# Redesigning a minibinder for the Methylogaea oryzae anti-anti-sigma regulatory factor

Target, the anti-anti-sigma regulatory factor: MGFIGRISKFESADKNTLFVRVHSRFDFRLQREFRAACHVRRYRRYVIDLGGIDCIDSAALGMLMLLYRHAGEDRRAIALIQCGSEVLEILRIARFGQFFEIAGLDAPGERSEDRSLCFAV

Starting minibinder: DEELEKALKLLQLLLRDEDFGDFDREAQKVVFEFFRRYFKRRAKKYKGNRRFRRLLRRFDRLMRRIFREDDEQ

Computed backbone of the complex, before any changes:
Amino acid sequence: MGFIGRISKFESADKNTLFVRVHSRFDFRLQREFRAACHVRRYRRYVIDLGGIDCIDSAALGMLMLLYRHAGEDRRAIALIQCGSEVLEILRIARFGQFFEIAGLDAPGERSEDRSLCFAV
Amino acid sequence: DEELEKALKLLQLLLRDEDFGDFDREAQKVVFEFFRRYFKRRAKKYKGNRRFRRLLRRFDRLMRRIFREDDEQ
């Protein structure tokens, strides 16, 4: 049976930012795709769009923490955007704001230029 | 108590991942070690809650399975 948890990726025009969108389930089955998208090289900035998911599990949290290490352990390097309320709540409980910039669906952020390049896919 | 409800929700989420076993042990270890500290800090506050104690016990058991080689001794 095929797995449907796909991700899309796109680089910013200056190639310093990687945009990644997770389309359905962000779980352990995505690990290879997520690593292939995000760990192939080191970007100055990563924007991870979680607007397509309604929940997040421990494997996804682990993948995000491994990306944090890959990006140089800099909380300004990775933005998690479009987080639904349940995802946002879990991230807040776990205090992931110390590792990531976190924005929900309605919150303003660095979305205008970065989003227009990425989420037309 | 909203803090308790969130802690229970997080425990239930973490316990749902039992079936990914040995896949990506590094990711499992990183996240579970992080949350072990989170739940330890809250264990005293909620030790009177039976559901919290039960889920926390299951979390501790899952932690040992993730670090499986200690169980094989």

All structures and binding outcomes here are computed predictions, and none comes from an experiment.

## The loop between the binder's helices

Binder Asp24 only grazes target Gln31 and Leu66, so is Asp24Glu a good or bad idea for binding?

Bad, by prediction: binding drops, and the starting design remains the current lead. The variant has no reliable placement on the target, and the faint original contacts do not explain why a slightly longer acid matters.

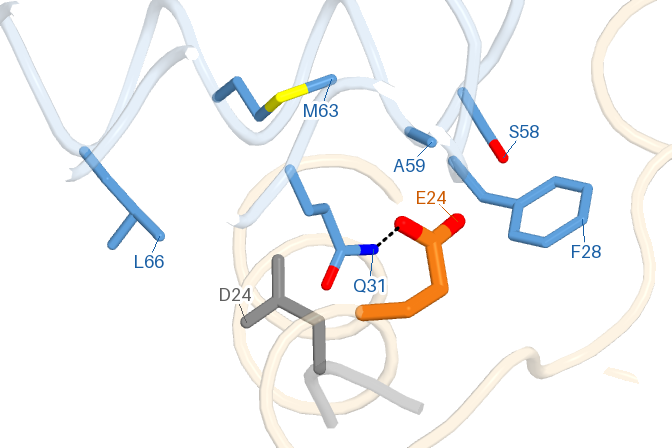
Asp24Glu near target Gln31 and Leu66, with the old side chain gray, the new one orange and target residues blue. In every panel, a dashed line is a polar contact in that particular model; the discussion ignores those that don't recur across predictions.

Binder Phe23 rests against target Phe28 and Gln31. Does Phe23Glu strengthen or weaken the complex?

It is predicted to strengthen it, and this variant becomes the current lead. Glu23 forms a salt bridge with target Arg32, although binder Val31 loses touch with target Gly62. The charge pair apparently outweighs the lost aromatic contact.

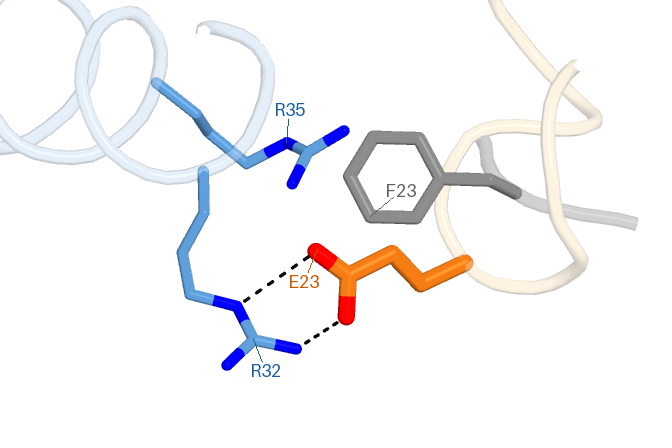
Phe23Glu beside target Arg32 and Arg35, with the designs superimposed.

## The first helix and nearby positions

Binder Leu14 brushes target Ser58, while binder Arg42 sits near the similarly charged target Arg95. What does Leu14Trp + Arg42Asp mean for binding?

Greatly reduced binding is predicted, and both replacements are dropped. No dependable complex emerges. An acid ought to suit a neighbouring arginine, so crowding by tryptophan is a plausible cause, but this round cannot separate the two.

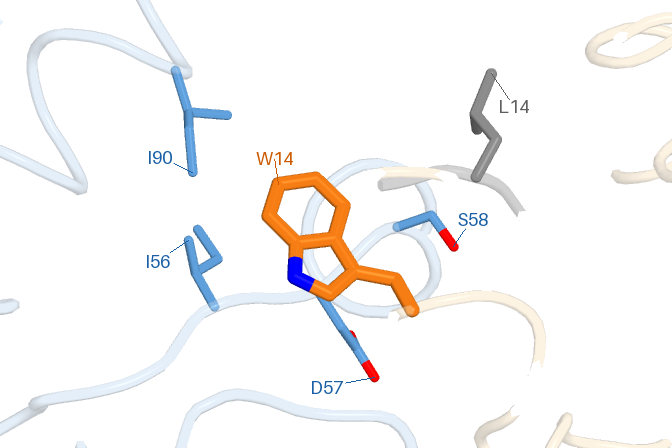
Leu14Trp near target Asp57 and Ser58, with the designs superimposed.

Binder Leu13 leans on target Asp57. Might Leu13Phe be expected to bind more poorly?

No, it should bind far better, and it takes over as the current lead. Phe13 keeps that contact and also reaches target Ile56, Ser58, Leu61 and Ile90. The broad ring probably fills a largely hydrophobic patch that leucine covers poorly.

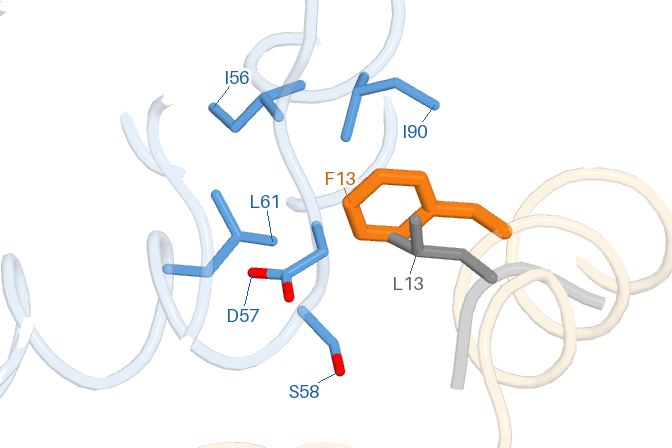
Leu13Phe among target Ile56, Asp57, Ser58, Leu61 and Ile90.

With binder Phe13 in that patch and binder Glu23 paired with target Arg32, what is the forecast for Phe13Met + Glu23Asp?

Probably weaker engagement, so the current lead stands. Met13 holds on to target Asp57, Leu61 and Ile90 but misses Ile56 and Ser58, and Asp23 finds no lasting partner. Either thinner coverage or an acid too short to reach the arginine could account for the decline.

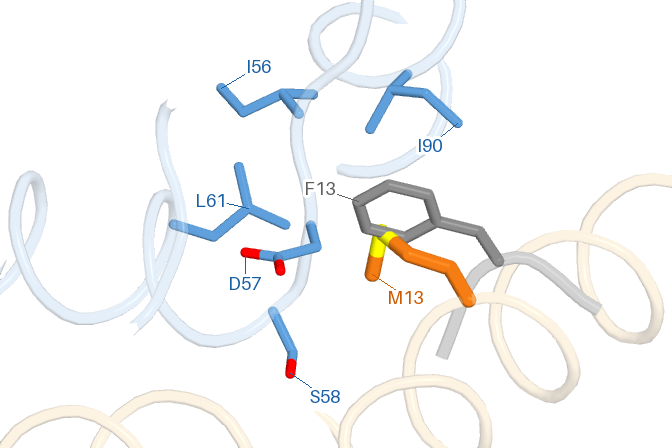
Phe13Met among target Ile56, Asp57, Ser58, Leu61 and Ile90.

Binder Asp17 lies near target Asp57, and binder Arg42 near target Arg95, both like-charge pairings. Is Asp17Asn + Arg42Gln a good idea?

It is: predicted affinity rises, and both replacements join the current lead. Asn17 hydrogen-bonds to target Asp57 and touches target Phe28, while Gln42 makes no regular contact. Binder Arg16 also gains a hydrogen bond to the backbone of target Ile56. Relief of repulsion is the likely reason, at either site or both.

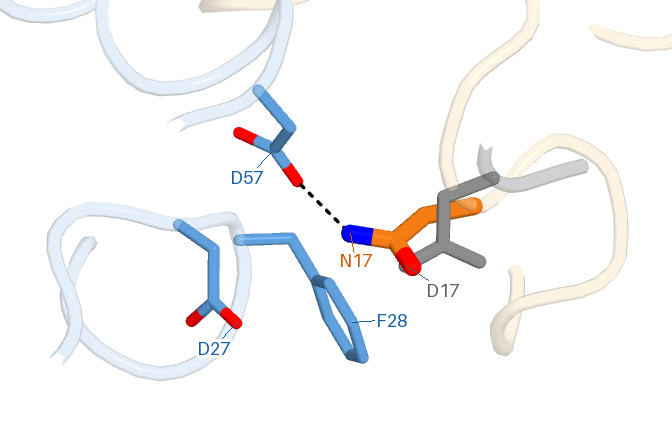
Asp17Asn beside target Asp27, Phe28 and Asp57.

Binder Phe13 spans target Ile56, Asp57, Ser58, Leu61 and Ile90. Does Phe13Asn strengthen or weaken the complex?

It weakens the modelled complex sharply and is discarded. Asn13 retains only target Ile90, and binder Arg16 loses both its backbone hydrogen bond and a salt bridge to target Glu86. A small polar side chain seems unable to cover the patch or steady its neighbour.

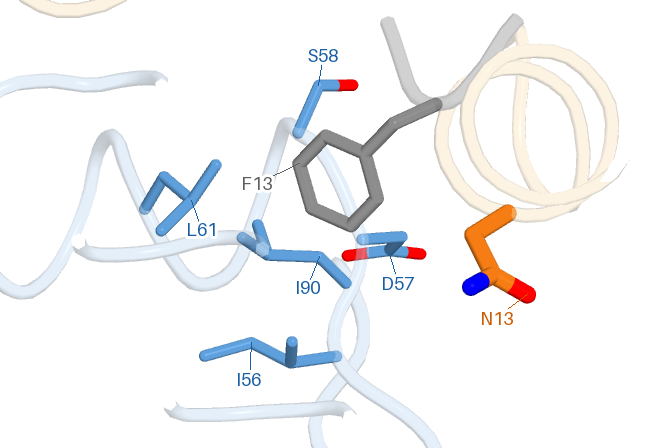
Phe13Asn among target Ile56, Asp57, Ser58, Leu61 and Ile90.

Binder Leu10 meets target Ile93, and binder Phe20 meets target Phe28. How would you sum up Leu10Asn + Phe20Asn?

Predicted binding is much reduced, leaving the current lead unchanged. The variant cannot be positioned with confidence. Each replacement puts an amide against a hydrophobic partner, which is probably costly, though their separate shares are unknown.

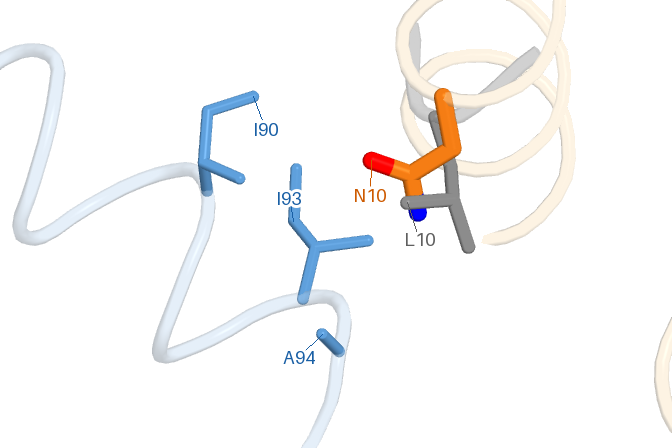
Leu10Asn near target Ile90, Ile93 and Ala94, with the designs superimposed.

Given binder Phe13 in its patch and binder Phe20 against target Phe28, might Phe13Pro + Phe20Tyr bind more poorly?

Yes, far poorer binding is expected, and neither replacement is kept. No convincing arrangement with the target appears. Proline removes the aromatic ring and tends to disrupt helices, making it the likelier culprit, but tyrosine's added hydroxyl cannot be cleared.

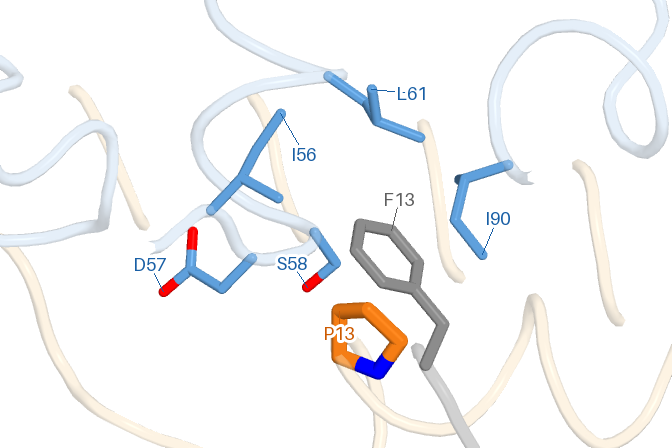
Phe13Pro near target Ile56, Leu61 and Ile90, with the designs superimposed.

## The loop and its flanking helices

Binder Phe20 touches target Phe28, while binder Asp24 now has a salt bridge to target Arg35 and a backbone hydrogen bond with target Gln31. What would you predict for Phe20Leu + Asp24Trp?

Probably much weaker engagement, so the pair is set aside. Both new side chains contact target Phe28, but the polar links at position 24 vanish and binder Asn17 leaves that ring. Extra hydrophobic bulk seems a poor substitute, although Leu20 may contribute to the loss.

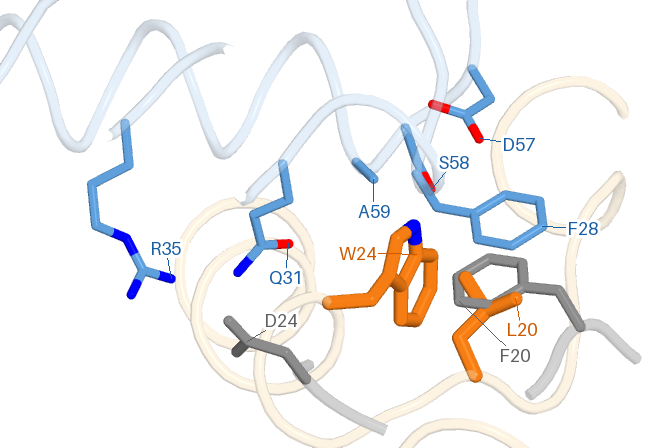
Phe20Leu + Asp24Trp near target Phe28, Gln31 and Arg35.

Binder Leu14 skims target Ser58, and binder Glu26 pairs with target Arg35 while lying against target Leu66. Is Leu14Ile + Glu26Asn a good or bad idea?

Neither, really: predicted binding holds about steady, and the current lead stays. Ile14 is just as marginal a contact, and Asn26 gives up the salt bridge and scarcely reaches Leu66. That bridge may be dispensable, or a new contact between binder Gln28 and target Ala59 may compensate.

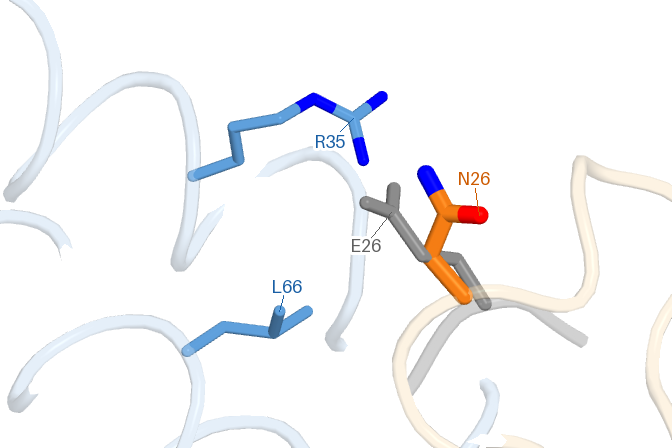
Glu26Asn beside target Arg35 and Leu66.

Binder Phe13 covers its patch, and binder Asn17 engages target Phe28 and Asp57. Does Phe13Lys + Asn17Asp strengthen or weaken the complex?

It weakens it severely in the prediction and is not retained. The variant has no trustworthy binding position. Lysine brings a charge to a mostly hydrophobic surface, and aspartate restores an acid near target Asp57, so both plausibly hurt.

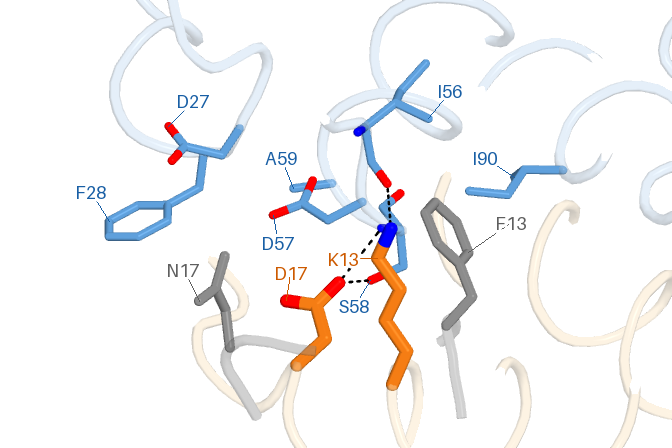
Phe13Lys + Asn17Asp near target Phe28, Ile56, Asp57 and Ile90.

Binder Leu14 hardly reaches target Ser58, and binder Asn49, in a loop, has no consistent target contact. What does Leu14Met + Asn49Ile do to binding?

It enhances predicted binding, and the pair enters the current lead. Met14 settles against Ser58, while Ile49 remains out of contact. Binder Gln28 gains a hydrogen bond to target Gln31 and touches target Ala59, and binder Val31 meets target Gly62. Flexible methionine may fit better than branched leucine, though an indirect effect of Ile49 is possible.

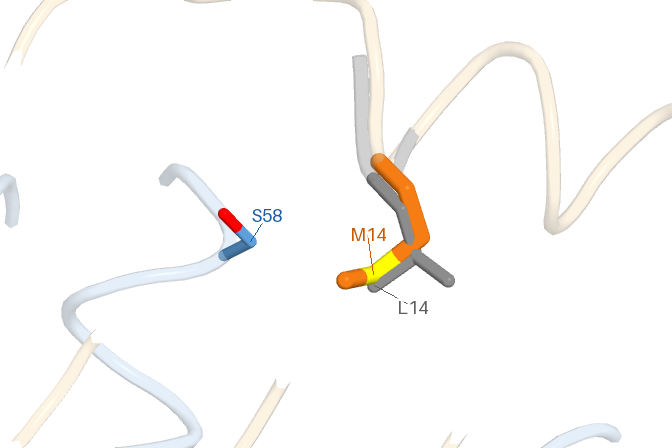
Leu14Met beside target Ser58.

## The second helix and the interface edges

Binder Gln28 has those links to target Gln31 and Ala59, and binder Val30 sits against target Met65 and Leu66. Might Gln28Tyr + Val30Leu bind more poorly?

Yes, poorer binding is expected, and the current lead is kept. Tyr28 touches target Phe28 and Ala59 but forfeits the hydrogen bond. Leu30 extends to target Arg69, while binder Ala27 loses target Gln31. The larger side chains may push this helix out of its close fit.

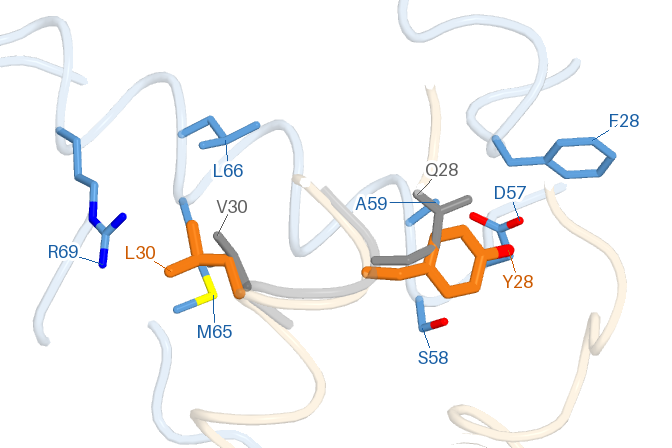
Gln28Tyr + Val30Leu near target Phe28, Ala59, Met65, Leu66 and Arg69.

Binder Arg16 links to target Glu86 and the backbone of target Ile56, and binder Glu23 to target Arg32. What is the outlook for Arg16Val + Glu23Arg?

Probably far weaker engagement, so both are dropped. Val16 has no stable partner, and Arg23 lies against target Phe28 instead. The binder shifts, breaking its Lys9 salt bridge to target Glu89 and bringing its Glu18 near target Asp57. Losing complementary charges at both replaced positions is a likely cause.

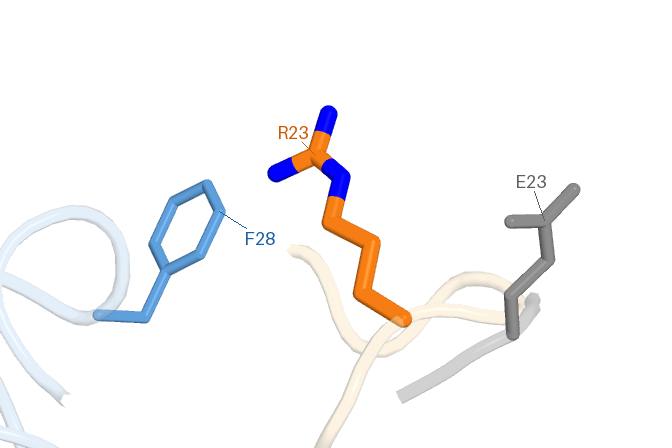
Glu23Arg beside target Phe28, with the designs superimposed.

Binder Asp19 rests on target Phe28, and binder Glu26 on target Leu66. Is Asp19Met + Glu26Thr a good or bad idea?

Bad, according to the prediction: binding falls steeply, and the current lead remains. Neither new residue stays in contact with the target. Binder Gln28 also loses its hydrogen bond, and binder Val31 leaves target Met65. Since the earlier Asn26 variant holds steady, the trouble may be Met19 or threonine's poor fit in helices.

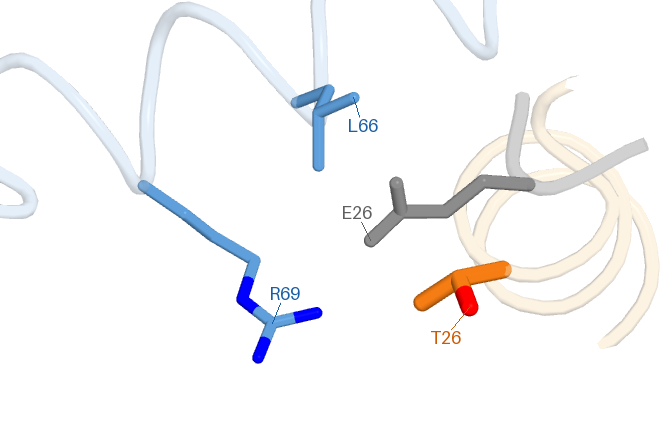
Glu26Thr near target Leu66 and Arg69.

Binder Glu2 has no regular target partner, whereas binder Arg16 engages target Ile56 and Glu86. Does Glu2Arg + Arg16Tyr strengthen or weaken the complex?

It is predicted to weaken it greatly and is rejected. No reliable bound structure results. Tyrosine cannot supply arginine's salt bridge, which points to position 16, though the charge reversal at position 2 is not tested alone.

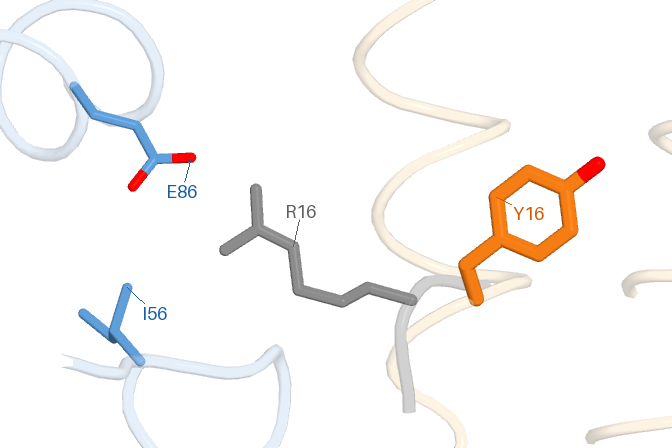
Arg16Tyr near target Ile56 and Glu86, with the designs superimposed.

With binder Glu2 making no sustained target contact, how would you sum up Glu2Ser?

Predicted binding is essentially unaltered, and the current lead stays. Ser2 does not engage the target either, suggesting that this position contributes little.

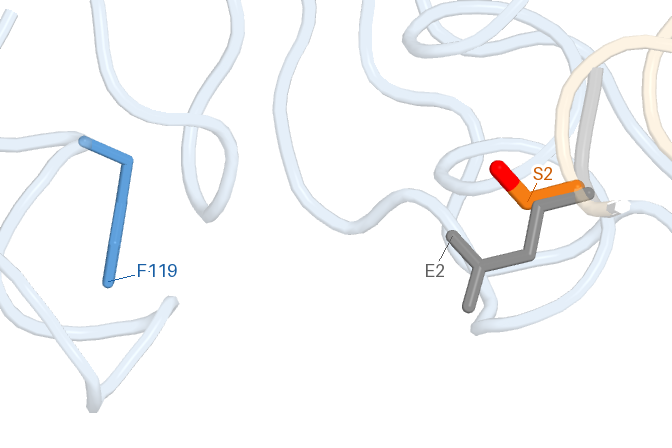
Glu2Ser shown with target Phe119.

## The whole interface

The best design carries Leu13Phe + Leu14Met + Asp17Asn + Phe23Glu + Arg42Gln + Asn49Ile. It is predicted to bind far better than the starting design, with a confidently modelled interface.

Its sequence: DEELEKALKLLQFMLRNEDFGDEDREAQKVVFEFFRRYFKRQAKKYKGIRRFRRLLRRFDRLMRRIFREDDEQ

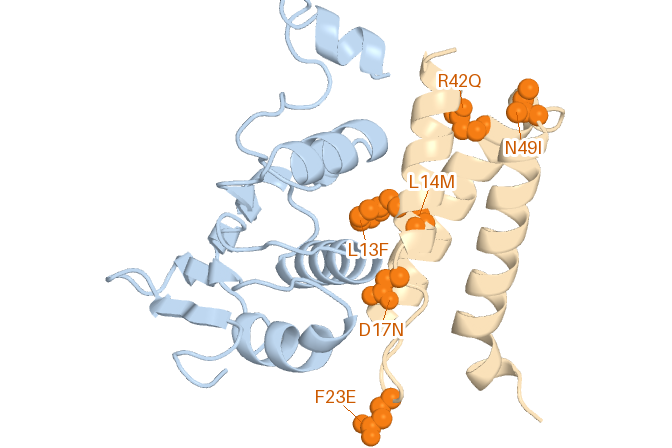
The final complex, with the target pale blue, the binder pale orange and side chains that differ from the start as orange spheres.

So what does this target want from a binder?

The predictions most clearly favor phenylalanine at binder position 13, covering the patch around target Ile56, Leu61 and Ile90. Binder Leu10 against target Ile93 and binder Met14 against target Ser58 flank it. On the second helix, binder Ala27, Val30, Val31, Phe34 and Phe35 cover a largely hydrophobic surface including target Leu61, Met65, Leu66, Phe96 and Phe99, though most are never varied.

Around this core, the predictions favor matched polar partners: glutamate at binder 23 for target Arg32, aspartate at 24 for target Arg35, and arginine at 16 for target Glu86. Neutral amides appear to suit binder 17 beside target Asp57 and binder 28 beside target Gln31.

They disfavor small, polar or helix-breaking residues at binder 13, lengthening Asp24, and like charges facing target Asp57 or Arg95. Variants with large aromatics at binder 14, 16, 24 or 28, or without Phe20, also fare worse. Much of this advice rests on paired replacements, so it is less certain than the case for Phe13 and Glu23.